Designing a minibinder against a bacterial HI0074 family protein

A binder that covers a partly hydrophobic surface has to bury the exposed nonpolar groups without stranding the polar ones around them. This was the problem on a bacterial nucleotidyltransferase substrate binding protein of the HI0074 family, where a mostly helical site set phenylalanine, methionine and leucine among glutamines, serines and charged residues. The structures and outcomes described here were all computed, and none was measured.

Target sequence, possibly one domain of the protein: MELDFSSLQSAIAQLEKSLKFATSEMAQQDEELFDQLRNSVIQCFEFTYELSHKMLKRYLKETSASVDAAEFDSFADLIRTGNQHGLLRSDWSRWKVYRQARNDSSHTYDKSKAEAVYRLAPDFLEEAAYLFQQLSSKC

Starting 85-residue minibinder: SISQDAIDLFIFLIQFGGMPKDERANEEKYKDHYKRLIAGDEAYLKRMLKAMTEEMRLAVLSELKAMPDEDSKNAYGTLLRLYEQ

Structure prediction before any mutation:
């Protein structure tokens, strides 16, 4: 199996860096800087979520018989199977929250949605890091 | 308050210094700031440093120092010299 997870690793690192700056004292002292940094966190969350979803799906498809490939077309089936393989830190109810945040992340002009996504980003960082470690250990 | 130009340069370096192939790094505003940075435009760099907080200045220097390409290394040397003035 020749799966490359380095793009997910890079996305995780960038999400962590963006969170560091967004929570810093300099961001607290300038509203426009914080707004830009929050947008950066949300964009890094979006990218990390998409790569997490893509890498999870690729791994499960590569380790399954081809007749089972359609099993991963629904989000619920993908998460259930990911949990069965020990790849995910959180259960389905938490992943529904992350999916809603991913859907909301395209609406950064709505400050309440942007804030809600921003507040979830640290938890998703831990989720994505766990997934990366599990994927890397199995390949 | 911090100028929009200084914010744009700062965001470019902290976000796209780690993800240089991101499509967003190709936006015209980031290309212009980066071009001036690697050209060693001292008047521009002095304006950026003056508009930044001390924490921003240190972060920009740290990110630029970590970049492996020769243009970025040269830009780091120029920016550091101006910062130390």
């Amino acid at each position: 199996m020749e799966l490359d997870f380095s793009s997910l690793q890079s996305a995780i690192a960038q999400l962590e860096k963006s969170l560091k700056f967004a929570t810093s004292e300099m961001a607290q002292q300038d509203e426009e800087l914080f707004d830009q940094l929050r947008n950066s966190v949300i964009q890094c969350f979006e990218f990390t979520y998409e790569l997490s979803h893509k890498m999870l799906k690729r791994y499960l498809k590569e380790t399954s018989a081809s007749v089972d490939a359609a099993e991963f077309d629904s989000f619920a089936d993908l998460i259930r199977t990911g949990n069965q393989h020990g790849l995910l830190r959180s259960d389905w109810s938490r992943w529904k929250v992350y999916r809603q945040a991913r859907n909301d992340s395209s609406h950064t002009y709505d400050k309440s949605k942007a804030e809600a996504v921003y507040r979830l980003a640290p938890d998703f960082l831990e989720e994505a890091a766990y997934l990366f470690q599990q994927l890397s250990s199995k390949c | 308050s911090i100028s929009q130009d200084a914010i744009d340069l700062f965001i470019f370096l902290i976000q796209f210094g780690g993800m240089p192939k991101d499509e967003r790094a190709n936006e015209e505003k980031y290309k212009d700031h980066y071009k001036r940075l690697i050209a060693g435009d001292e008047a521009y760099l002095k304006r950026m440093l003056k508009a930044m907080t001390e924490e921003m200045r240190l972060a920009v220097l740290s990110e630029l120092k970590a970049m492996p390409d020769e243009d970025s290394k040269n830009a780091y040397g120029t920016l550091l010299r101006l910062y130390e003035q």

In the starting model, the binder's helix 1 laid Ile7, Phe10, Ile11 and Ile14 across a patch formed by the target's Phe21, Met26, Leu33 and Leu37. Helix 5 added Glu55, Ala59 and Glu63. Every mutation was in the binder, and each variant was compared with its parent, the best design up to that point.

1. I14A, in helix 1, and M19S, in the following loop, together left predicted binding essentially unchanged. Ala14 still touched target Phe21 but lost isoleucine's backbone hydrogen bond to target Gln14, which Ser19 also ceased to contact. Elsewhere, binder Gln15 and Glu23 gained contacts while Phe10 and Ala59 lost some. Neither larger side chain seemed essential, although these shifts may have compensated. The parent was kept.

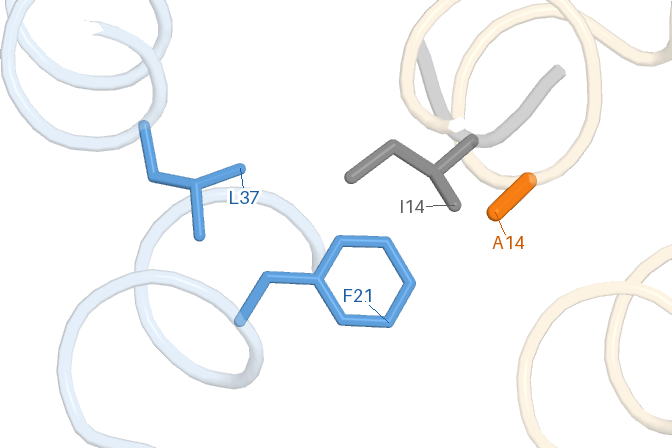
I14A beside target Phe21 and Leu37, with the old side chain gray, the new one orange and target residues blue. These views use one predicted model apiece and draw its polar contacts as dashes; the discussion ignores those that don't recur across predictions.

2. With E63Q, in helix 5, predicted binding was reduced. Glu63 had rested against target Lys17 and formed a salt bridge with it, whereas Gln63 offered only a hydrogen bond. Because the two side chains are nearly the same shape, the missing negative charge was the likely cause. Glu63 stayed.

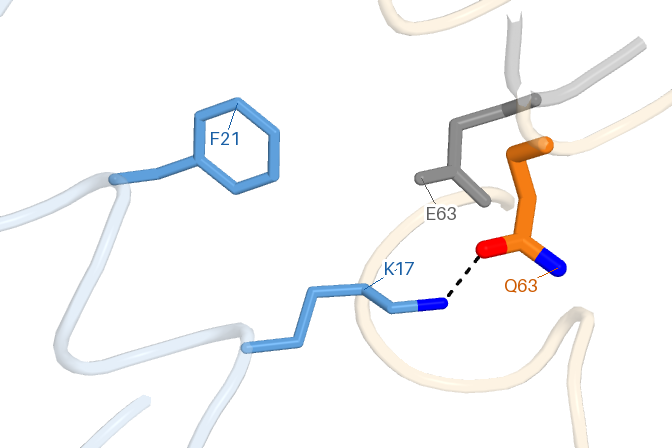
E63Q with target Lys17 and Phe21.

3. Combining S1D, at the N-terminus, with I7L, in helix 1, greatly reduced predicted binding. Ser1 had only grazed target Asp30, while Ile7 had nestled against target Glu32, Leu33 and Gln36. The variant could not be placed reliably. Asp1 may have repelled Asp30, or leucine's different branching may have fitted poorly, but the two effects could not be separated. Both mutations were dropped.

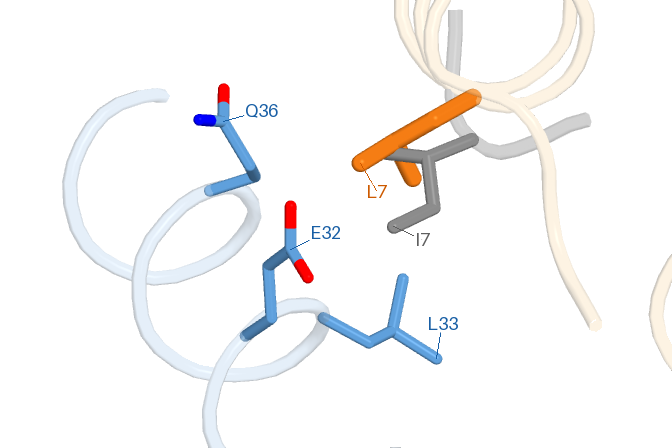
I7L with target Glu32, Leu33 and Gln36.

4. I14M reduced predicted binding. Methionine kept the helix 1 contact with target Phe21 and reached target Lys17, but the backbone hydrogen bond to target Gln14 disappeared, as did binder Phe10's contact with target Leu33. The alanine-containing variant had tolerated both losses, so the longer, more flexible side chain may itself have been the problem. Ile14 remained.

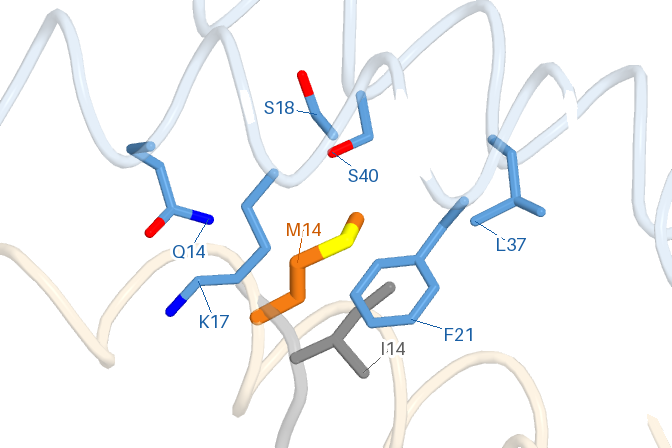
I14M with target Gln14, Lys17, Ser18, Phe21, Leu37 and Ser40.

5. I14F, at the same position, caused a large reduction in predicted binding and was discarded. No trustworthy complex emerged to show what replaced isoleucine's contacts with target Phe21 and Gln14. Aromatic rings often pair well, but the results with alanine, methionine and phenylalanine together suggested a space too tight for anything much larger than isoleucine.

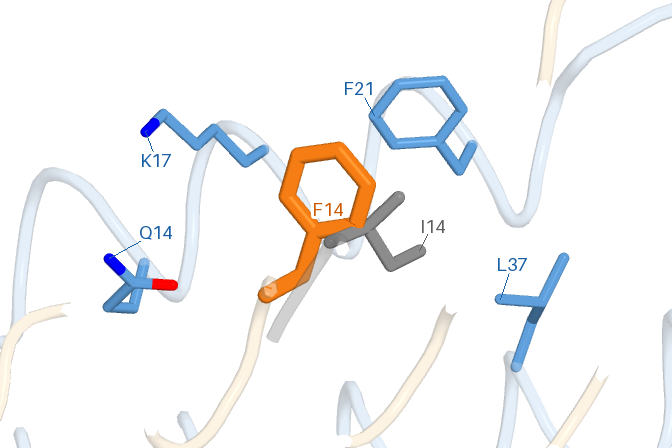
I14F with target Gln14, Lys17, Phe21 and Leu37.

6. Predicted binding was about the same with E55D, in helix 5. Glu55 had both touched target Met26 and hydrogen-bonded to its backbone. The shorter aspartate kept the contact without the bond, implying that this bond contributed little, perhaps because water could take its place. The parent was retained.

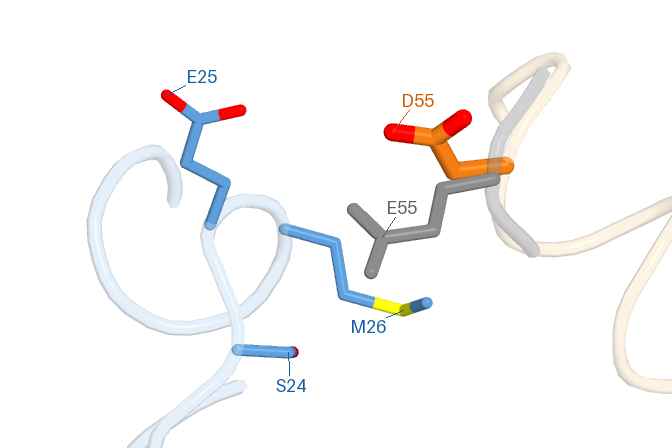
E55D with target Ser24, Glu25 and Met26.

7. I11Y, in helix 1, sharply reduced predicted binding. Ile11 had sat against target Gln36 and Leu37, and the tyrosine variant had no dependable binding geometry. A rigid ring with a polar tip was probably a poor substitute for a compact aliphatic group beside that leucine. Ile11 was kept.

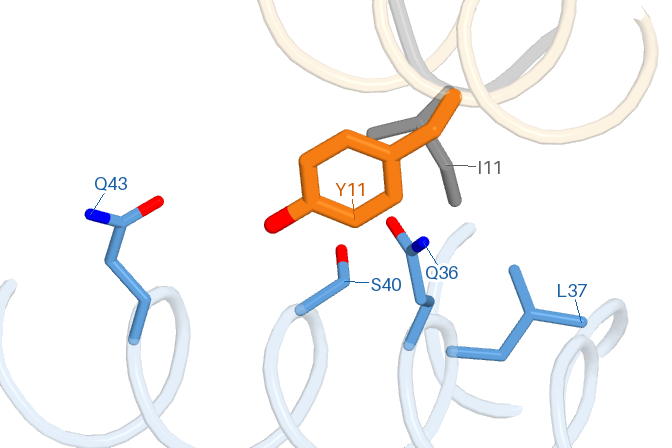
I11Y with target Gln36, Leu37, Ser40 and Gln43.

8. Q15M, also in helix 1, left predicted binding effectively unchanged. Gln15 had made a backbone hydrogen bond to target Gln14 and had touched and hydrogen-bonded to target Ser40. Methionine gave up those bonds and lay against Ser40 and target Cys44. Nonpolar contact apparently offset the polar losses, and the parent stood.

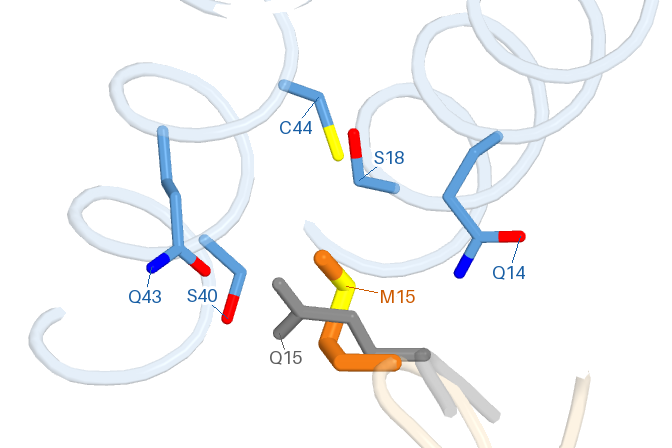
Q15M with target Gln14, Ser18, Ser40, Gln43 and Cys44.

9. When I11D, in helix 1, was paired with R24A, in helix 2, predicted binding was greatly reduced. Ile11 had covered target Gln36 and Leu37, whereas Arg24 had no consistent partner on the target. The variant's placement was uncertain. Burying a carboxylate beside leucine would be costly, consistent with position 11 needing a compact nonpolar residue, but R24A could also have contributed. Neither was adopted.

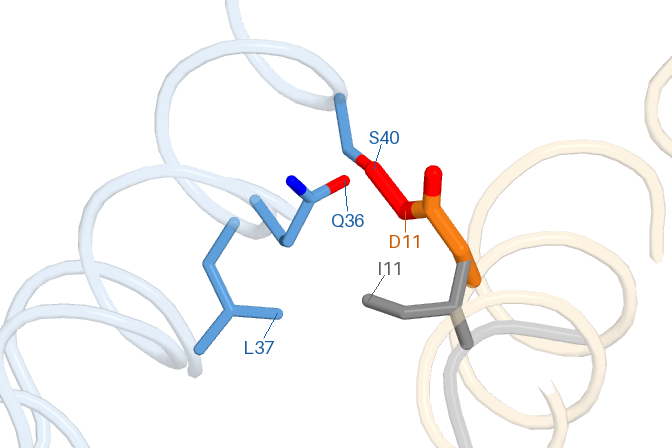
I11D with target Gln36, Leu37 and Ser40.

10. G18R, in helix 1, and E55I, in helix 5, together reduced predicted binding severely. Gly18 had lain just within reach of target Gln14, and Glu55 had met target Met26. No credible arrangement was found for the variant. Arginine might have crowded a spot suited to glycine, or branched isoleucine might have sat badly by Met26. The cause stayed unresolved, and both were set aside.

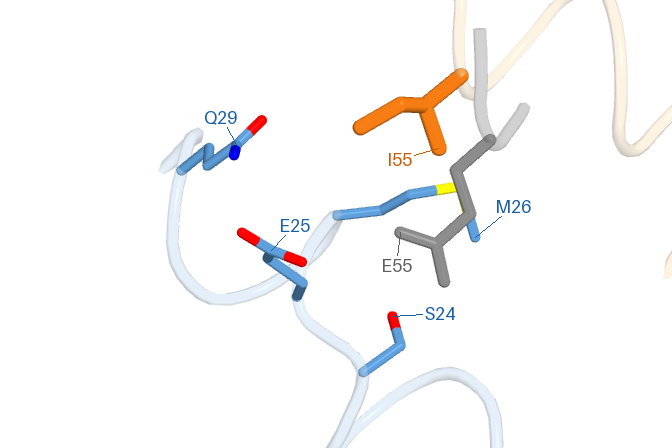
E55I with target Ser24, Glu25, Met26 and Gln29.

11. Q4R and Q15M, both in helix 1, improved predicted binding. Arg4, like the glutamine before it, only brushed target Glu32 and Gln36 in this model. Met15 lost the hydrogen bond to target Ser40 but kept the backbone bond to target Gln14 and lay against Gln14, Ser18 and Ser40. Since Q15M alone had been neutral, the gain seemed to need Arg4, perhaps through attraction to Glu32, though Q4R was never tested alone. This variant became the parent.

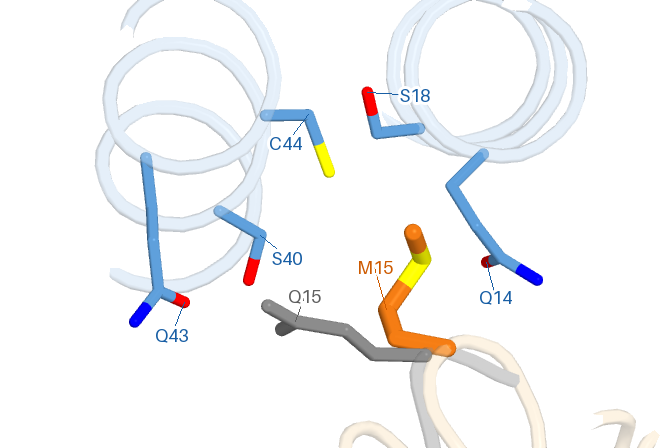
Q15M with target Gln14, Ser18, Ser40, Gln43 and Cys44.

12. Predicted binding was improved by F16W, in helix 1. Phe16 had made only glancing contact with target Gln43, and Trp16 had no persistent contact with the target, so the contacts did not explain the gain. The larger ring may have helped to support the binder's own fold. Trp16 was carried forward.

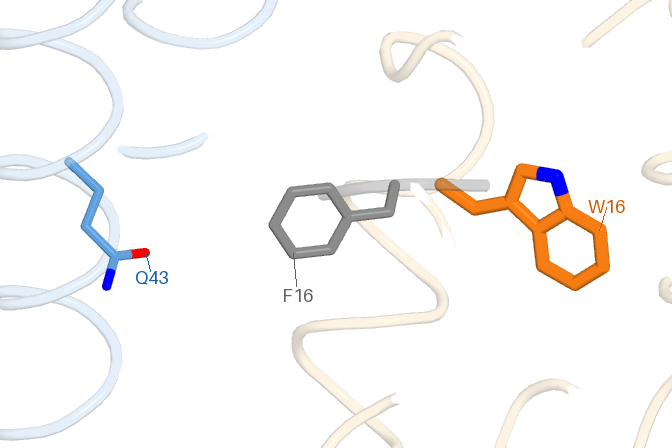
F16W with target Gln43.

13. R4L, in helix 1, with M19A, in the following loop, produced a large reduction in predicted binding. In the current parent, Arg4 formed a salt bridge with target Glu32 and both touched and hydrogen-bonded to target Gln36, while Met19 merely skimmed target Gln14. The variant's position could not be established. Leucine can make neither polar interaction, and M19S had been tolerated in an earlier pair, so R4L was the likelier, though unproven, cause. The parent was kept.

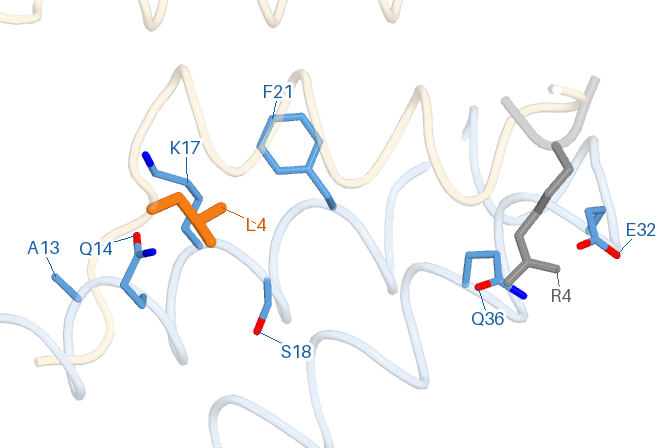
R4L, with the variant laid onto the parent's pose, and target Ala13, Gln14, Lys17, Ser18, Phe21, Glu32 and Gln36.

14. E27K, in a binder loop, left predicted binding about unchanged. Glu27 had hydrogen-bonded to target Gln43, and lysine found no regular partner. Tolerance of both the lost bond and the reversed charge suggested a peripheral interaction of little value. The mutation was not retained.

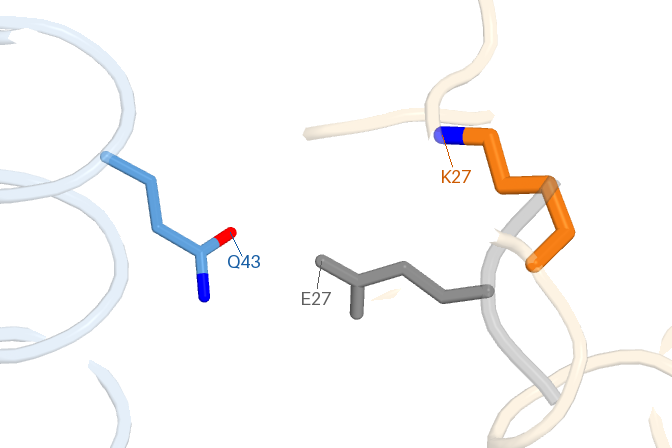
E27K with target Gln43.

15. With the loop mutations E27T and K29Q, predicted binding was again essentially unchanged. Thr27 lacked the hydrogen bond to target Gln43, and Gln29 lost lysine's marginal contact with target Gln36. This loop appeared to contribute little to recognition, and the parent stayed in place.

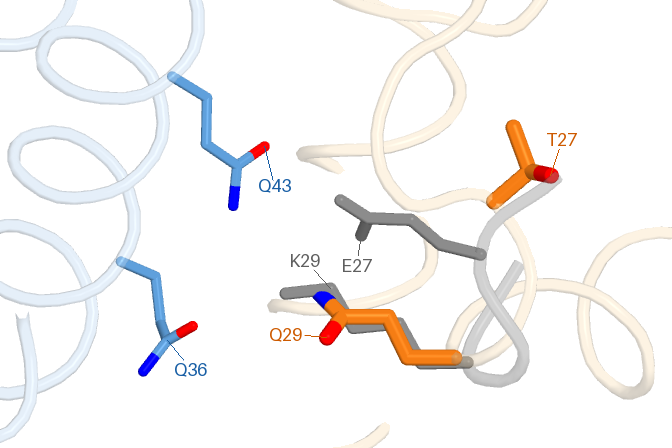
E27T and K29Q with target Gln36 and Gln43.

16. E23V, in helix 2, improved predicted binding. Neither glutamate nor valine contacted the target consistently, and binder Glu27 lost its hydrogen bond to target Gln43, so direct contacts offered no explanation. Removing a negative charge near an acidic target might have helped, but that was conjecture. Val23 was kept.

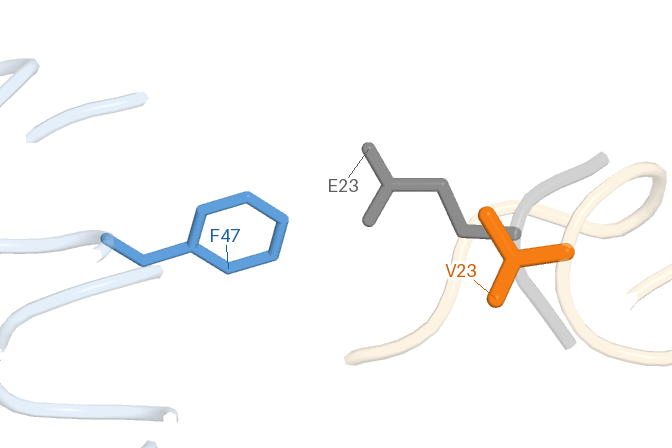
E23V with target Phe47.

The best design overall carried Q4R, Q15M, F16W and E23V. Its predicted binding was greatly improved over the start, and its interface was modelled with confidence.

Final sequence: SISRDAIDLFIFLIMWGGMPKDVRANEEKYKDHYKRLIAGDEAYLKRMLKAMTEEMRLAVLSELKAMPDEDSKNAYGTLLRLYEQ

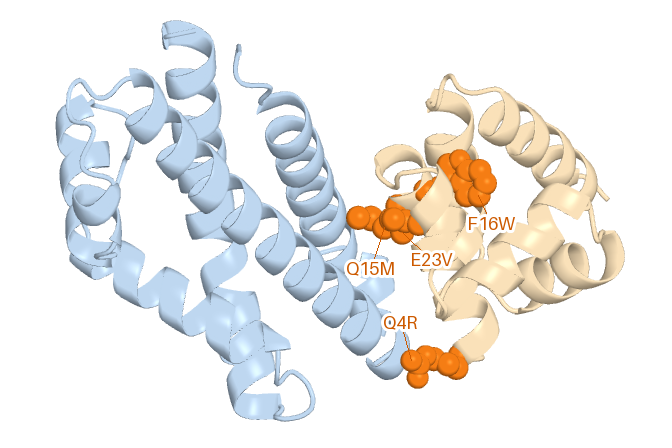
The final complex, with the target pale blue, the binder pale orange and side chains that differ from the start as orange spheres.

For this target, the predictions favored a closely fitted hydrophobic face on binder helix 1: Ile7 against target Glu32, Leu33 and Gln36, Ile11 against Gln36 and Leu37, and Ile14 against Phe21. Binder Phe10, which was never varied, spanned target Phe21, Met26 and Leu33. Position 11 appeared to need a compact aliphatic side chain, and position 14 one no larger than isoleucine.

Around this core, the predictions favored complementary charges, with binder Arg4 facing target Glu32 and Gln36, and binder Glu63 pairing with target Lys17 and, in the final model, Lys20. Met15 suited the surface at target Gln14, Lys17 and Ser18 when Arg4 was also present. Trp16 and Val23 were preferred for reasons the contacts did not reveal, whereas the hydrogen bonds from binder positions 27 and 55 seemed dispensable. The predictions argued against aromatic rings at positions 11 and 14, methionine at 14 and a neutral amide at 63. Less firmly, because the evidence came from paired mutations, they argued against a charge at 11 or a nonpolar residue at 4.